A protein surface that mixes carboxylates and hydroxyls with exposed nonpolar side chains poses a chemical problem: a binder must cover the greasy groups without stranding the polar ones away from water. The target here, a Colicin D immunity protein domain-containing protein from Streptomyces, presented such a surface across its helices and adjoining loops.

Target sequence: MNPRESLLKLIDVFLSGQDRSMQIVSQIEAVTIDYFLDSDVYEILSESVSLYRPGEGLPYMDEEEMAESLEEARRALVDDTGGSE

Starting sequence of the 71-residue helical minibinder: MEKHKKIFATFEGKIEKTFKNNPKEKERAKKKLTETATELLKSGEKDKQVFSSKLAEAVAISVKLAKAENQ

The predicted pose of the binder on its target:
């Protein structure tokens, strides 16, 4: 599975509610750093994947904030493969 | 190749945007970011995820401190 497909799969695991653990977000971070560091995807995800700790309060991010960031990243990933523009 | 440099540049850019109108806090945040990165590299930390996470925490703490001083 190529890095883009892997990242999209991991994002969908989070967004669907199948797994919203810090472990899934850590996997998302790893793929993003290894393969998307020069992309808008890393710019979108850099803070959220690093600060995701649901239930710990500020300055950490909760599930809702993480989901918003991942939805934006998913949109950026789809646009990279030949979306309109 | 220079993945640590790109990670650092990403968070440095976030500081520049966040503290655009607060140069004292901008320089404080950039200094903290640089110190954090230097200490991690000096300790031999090679994991890019740990590097990114520690820099993100430094930025978040700098924002919290700036808010406390403005209130």
């Amino acid at each position: 599975m190529n890095p883009r497909e892997s990242l999209l799969k991991l994002i969908d695991v989070f967004l669907s509610g199948q797994d919203r653990s810090m472990q899934i977000v850590s996997q998302i971070e790893a793929v993003t750093i290894d393969y998307f560091l020069d992309s808008d995807v890393y710019e979108i995800l850099s803070e959220s994947v690093s600060l995701y700790r649901p239930g710990e309060g500020l300055p950490y991010m909760d599930e809702e904030e993480m989901a918003e960031s991942l939805e934006e990243a998913r949109r950026a990933l789809v646009d990279d493969t030949g979306g309109s523009e | 190749m220079e993945k640590h440099k790109k990670i650092f540049a990403t968070f440095e850019g976030k500081i520049e945007k966040t503290f655009k109108n607060n140069p004292k806090e901008k320089e404080r945040a950039k200094k903290k970011l640089t110190e954090t990165a230097t200490e991690l590299l000096k300790s031999g930390e090679k994991d890019k995820q740990v590097f990114s996470s520690k820099l993100a925490e430094a930025v978040a703490i700098s924002v919290k401190l700036a808010k406390a001083e403005n209130q």

All structures and binding effects were computed, and none was measured in an experiment. The starting binder met the target through its first and third helices. Each trial was made from the best design so far, the current lead, and compared with it.

Trial 1 changed binder lysine 14 to methionine and lysine 48 to threonine, and predicted binding was about the same. Met14 stayed against target Glu47 but gave up the lysine's salt bridge to Glu43 and its hydrogen bonds to Ser46 and the Glu43 backbone. Thr48, like the lysine before it, rested on target Ile33. Either the lost bonds were worth little or the swaps offset each other. The starting design remained the current lead.

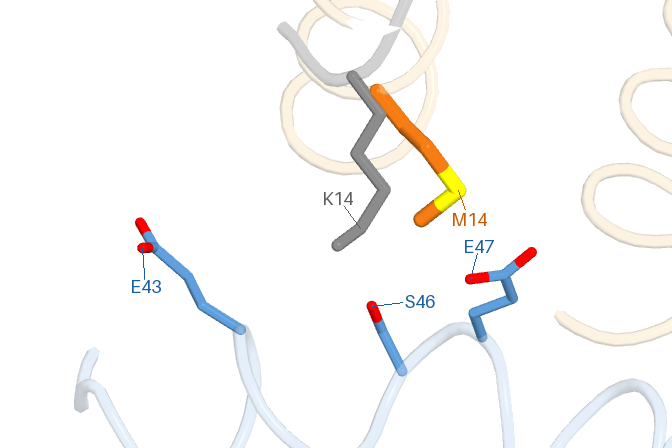
Binder lysine 14 (gray) to methionine (orange), with target Glu43, Ser46 and Glu47 (blue). Here and below, any dashes link polar atoms that lie close in one sampled model; the text goes by what most predictions agree on, which may be fewer bonds.

Trial 2, serine 52 to glutamine with serine 53 to threonine, scored above the current lead. Ser52 had hydrogen-bonded to target Tyr42. The longer Gln52 kept that bond, added others to target Glu29 and Ser50, and lay against Ile33 and Tyr42. Thr53 lost the serine's hydrogen bond to target Glu29 and only grazed the surface. An amide on a longer stem plausibly suited this mixed patch, although the trial did not separate the swaps. Both were carried forward.

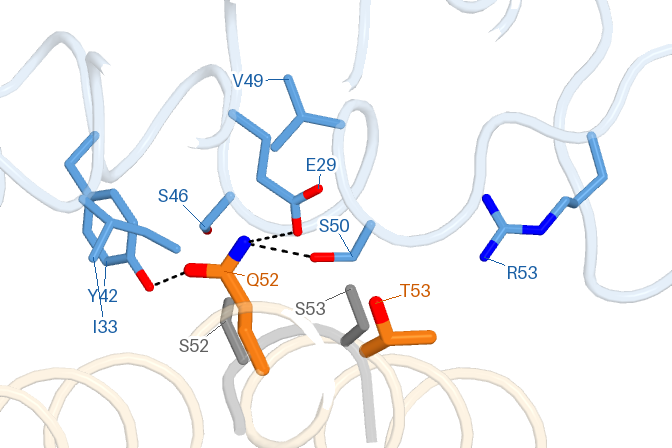
Serine 52 to glutamine and serine 53 to threonine, with target Glu29, Ile33, Tyr42 and Ser50.

In trial 3, alanine 56 to lysine made predicted binding far weaker. Ala56 had sat against target Leu51, whereas the lysine variant could not be placed reliably on the target. Probably a long, charged chain did not fit where a methyl group had. Alanine stayed.

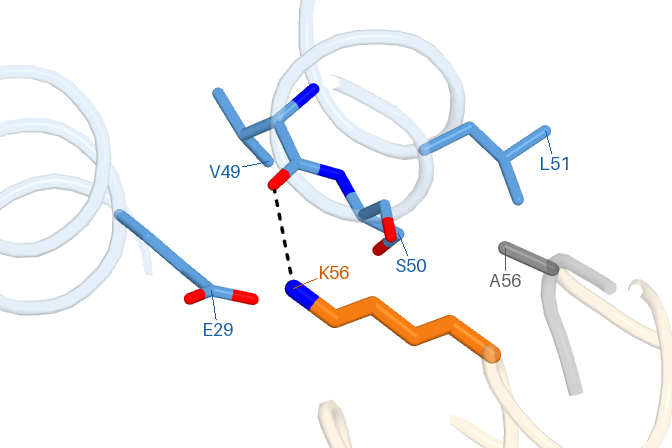
Alanine 56 to lysine, with target Glu29, Val49, Ser50 and Leu51.

Trial 4 changed lysine 48 to leucine, and predicted binding was stronger. Both side chains touched target Ile33, so the likely difference lay in the quality of the contact: leucine can cover a nonpolar neighbor without bringing a charge along. Leu48 joined the current lead.

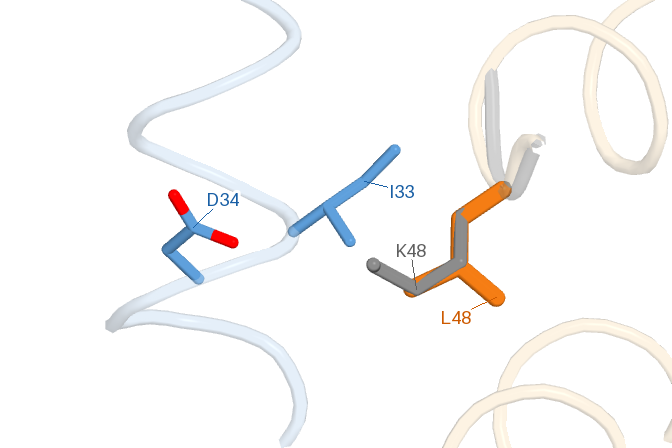
Lysine 48 to leucine, with target Ile33 and Asp34.

Trial 5 combined phenylalanine 11 to glutamine with glutamate 57 to methionine and scored far below the current lead. The Phe11 ring had covered target Ser46 and Glu47, while Gln11 scarcely reached Ser46. Met57 lay against target Leu51 and Tyr60 but lacked the glutamate's salt bridge to Arg53 and hydrogen bond to Tyr60. Binder Lys14 also lost its bonds to target Glu43. Either swap could have done the damage, and neither was kept.

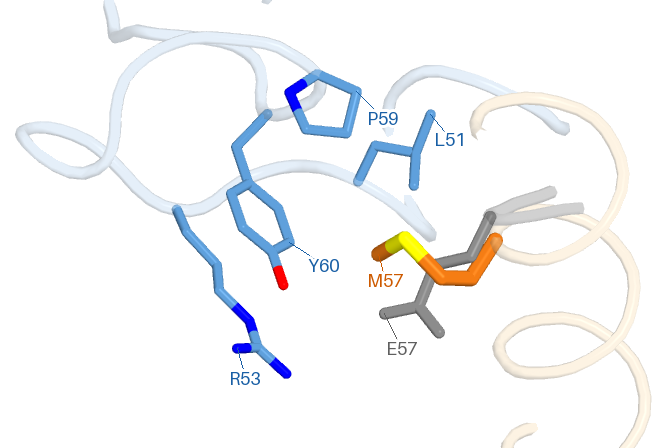
Glutamate 57 to methionine, with target Leu51, Arg53, Pro59 and Tyr60.

Trial 6, threonine 53 to glutamine, left predicted binding essentially unchanged. Where threonine had only brushed the target, glutamine hydrogen-bonded to its Glu29 and leaned on Glu29 and Ser50. The new contacts may merely have repaid the cost of ordering a flexible chain and removing its water. Thr53 was retained.

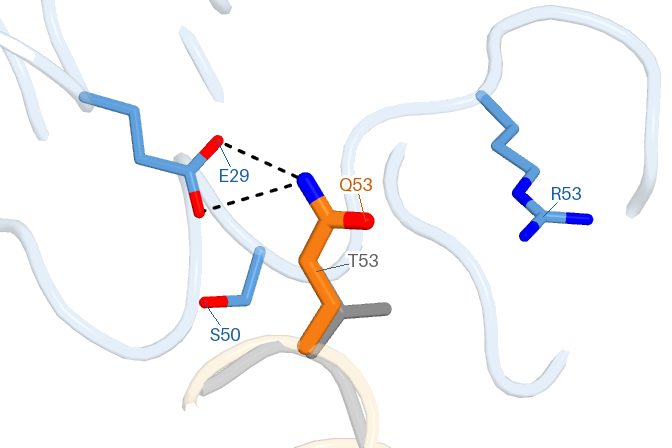
Threonine 53 to glutamine, with target Glu29, Ser50 and Arg53.

With glutamine 49 to aspartate in trial 7, predicted binding was weaker. Gln49 had hydrogen-bonded to the side chain and backbone of target Ser26 while resting on Glu29. Aspartate lost these contacts and placed a negative charge near that glutamate, which probably repelled it. The swap was dropped.

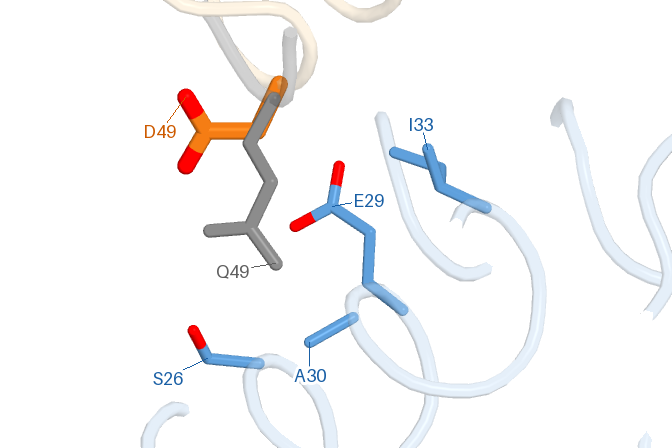
Glutamine 49 to aspartate, with target Ser26, Glu29, Ala30 and Ile33.

Trial 8, glutamine 49 to asparagine, scored below the current lead. The shorter amide still touched target Glu29 but no longer bonded to Ser26. Since asparagine is neutral, charge repulsion could not be the only way to lose ground here. Gln49 stayed.

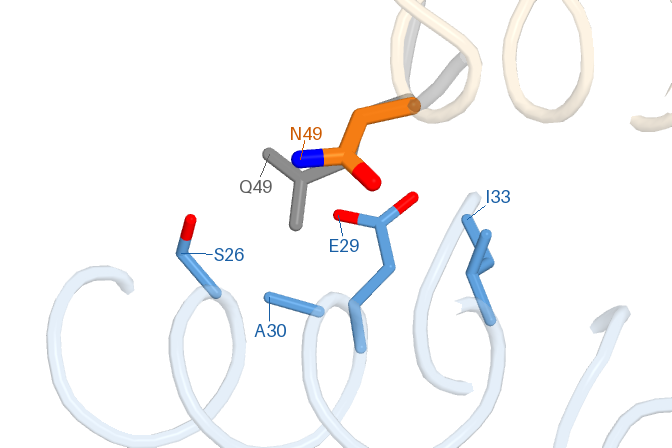
Glutamine 49 to asparagine, with target Ser26, Glu29, Ala30 and Ile33.

Trial 9 changed glutamine 52 to valine, and predicted binding was much weaker. Valine preserved the nonpolar contact with target Ile33 and Tyr42 but could not hydrogen-bond to Glu29, Tyr42 or Ser50. Salt bridges from binder Lys14 and Lys17 also disappeared. The comparison suggested that this patch needed polar partners as well as cover, and Gln52 was retained.

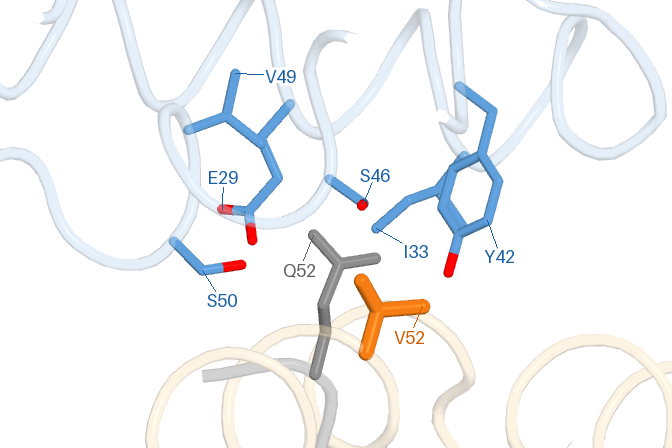
Glutamine 52 to valine, with target Glu29, Ile33, Tyr42 and Ser50.

In trial 10, isoleucine 61 to phenylalanine scored above the current lead. Isoleucine had made no lasting contact, whereas the ring reached Pro59 in a target loop. Aromatic faces often stack well on proline, a likely source of the gain. Phe61 was carried forward.

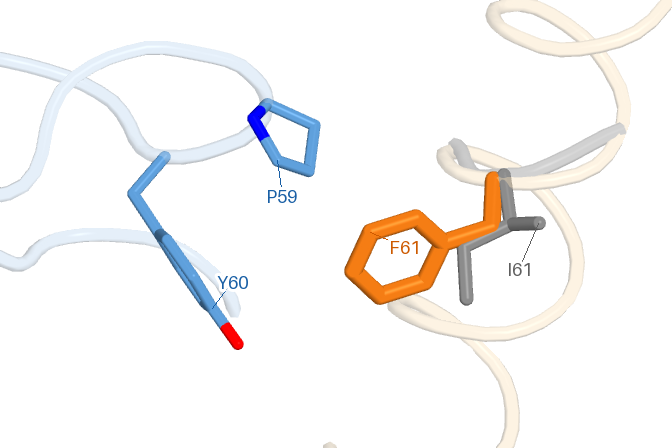
Isoleucine 61 to phenylalanine, with target Pro59 and Tyr60.

Trial 11, glutamine 49 to arginine, gave far weaker predicted binding. Arginine kept a hydrogen bond to target Ser26 and contact with Glu29, but lost the glutamine's bonds to Glu29 and the Ser26 backbone, along with its contact with Ala30. No salt bridge formed, and binder Gln52 lost a bond to the backbone of target Ser46. The larger side chain may have disturbed the local fit, and it was not kept.

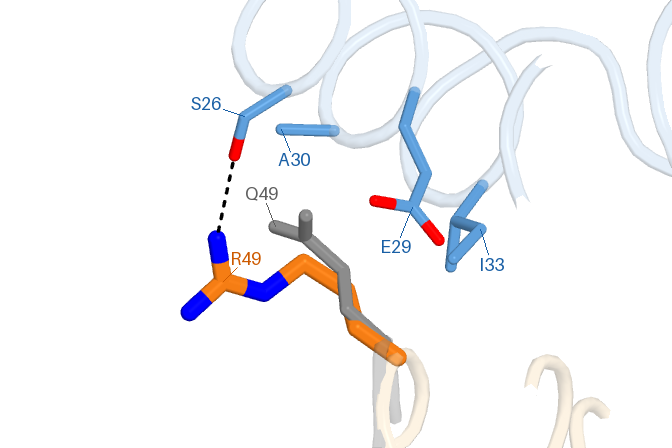
Glutamine 49 to arginine, with target Ser26, Glu29, Ala30 and Ile33.

Trial 12 changed lysine 64 to leucine, making predicted binding stronger. Lysine had only skimmed target Leu58, while leucine settled against both Leu58 and Pro59. This probably extended the nonpolar cover of the loop beside binder Phe61. The variant became the current lead.

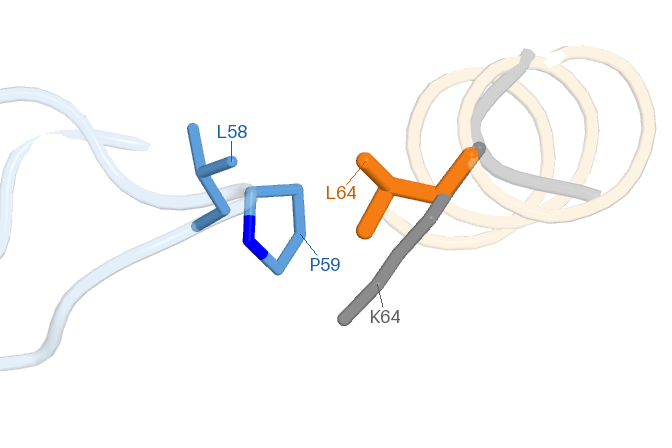
Lysine 64 to leucine, with target Leu58 and Pro59.

In trial 13, leucine 64 to proline scored far below the current lead. The contacts with target Leu58 and Pro59 vanished. Proline also lacks the backbone amide hydrogen that a helix uses for bonding, so it may have distorted the binder's third helix. Leu64 stayed.

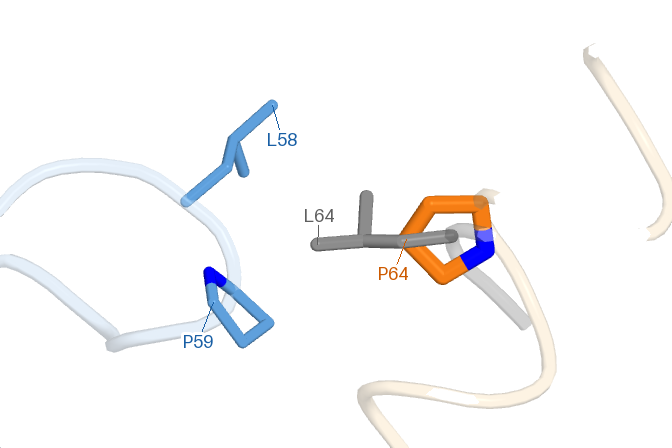
Leucine 64 to proline, with target Leu58 and Pro59.

Trial 14, serine 43 to alanine, scored about level with the current lead. This position lay in the binder's second helix, where neither side chain made a persistent contact with the target. The swap was not carried forward.

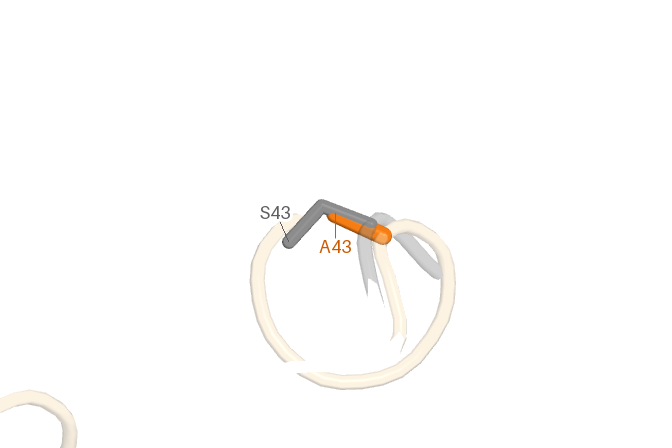
Serine 43 to alanine, with no target residue near enough to be drawn.

Trial 15 paired glutamine 49 to phenylalanine with alanine 60 to isoleucine, and predicted binding was far weaker. Phe49 touched target Glu29 but made none of the glutamine's hydrogen bonds. Ile60 added target Leu51 to the alanine's contact with Pro59, yet binder Glu57 no longer lay against target Tyr60, and binder Leu64 left target Leu58. Extra bulk at either position may have shifted the helix. Both swaps were set aside.

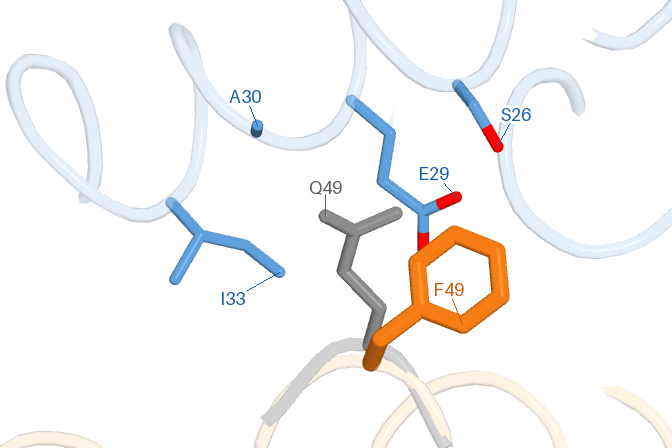
Glutamine 49 to phenylalanine, with target Ser26, Glu29, Ala30 and Ile33.

In trial 16, glutamine 49 to alanine left predicted binding about the same. Alanine made only glancing contact with target Glu29 and Ile33. The hydrogen bonds from position 49 to target Ser26 and Glu29 were gone, as was the bond from binder Gln52 to Glu29. Lost hydrogen bonds alone therefore seemed unable to explain the other results at position 49. An ill-suited side chain apparently cost more than a minimal one, though the contacts did not explain why asparagine fared worse. Gln49 was retained.

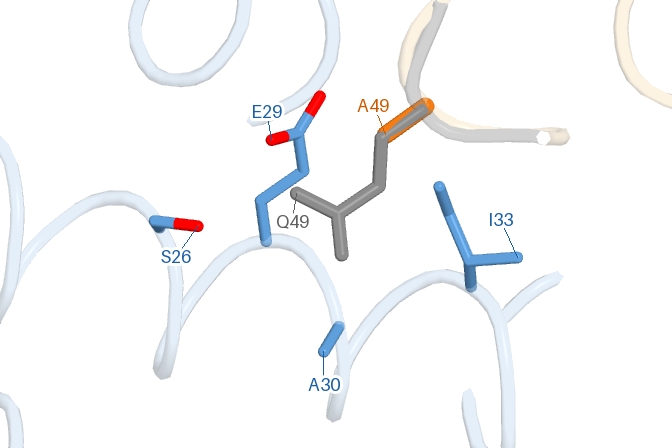
Glutamine 49 to alanine, with target Ser26, Glu29, Ala30 and Ile33.

The best design overall was the one from trial 12, carrying Leu48, Gln52, Thr53, Phe61 and Leu64. It scored far above the start, and its interface was predicted with confidence.

Final sequence: MEKHKKIFATFEGKIEKTFKNNPKEKERAKKKLTETATELLKSGEKDLQVFQTKLAEAVAFSVLLAKAENQ

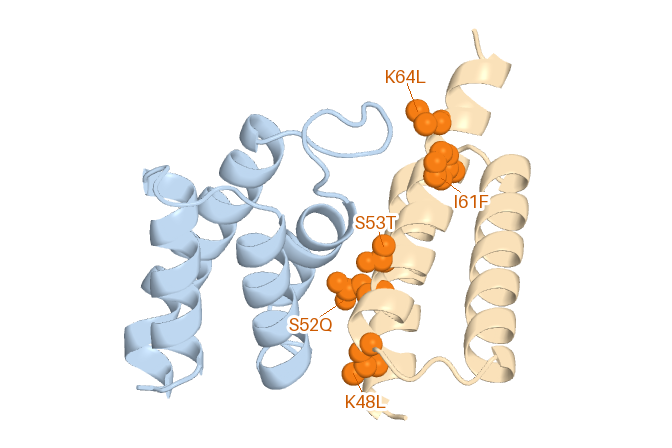
The whole final complex, with the target pale blue, the binder pale orange and the side chains that differ from the start as orange spheres.

The predictions favored a third helix that matched the target patch by patch. They preferred nonpolar side chains toward its ends: leucine at binder position 48 against target Ile33, and phenylalanine at 61 and leucine at 64 over the target loop bearing Leu58 and Pro59. Between them, they favored glutamine at 52, long and polar enough to bond with target Glu29, Tyr42 and Ser50, and a small residue at 56 against target Leu51. Binder Glu57, paired with target Arg53, and Phe11 on the first helix were best left in place, although they were changed only together.

Binder position 49 accepted glutamine or alanine, and extra polar contact at 53 brought no clear gain. The choices to avoid were aspartate, asparagine or arginine at 49, valine at 52, lysine at 56, proline at 64, and added bulk at 49 and 60 together.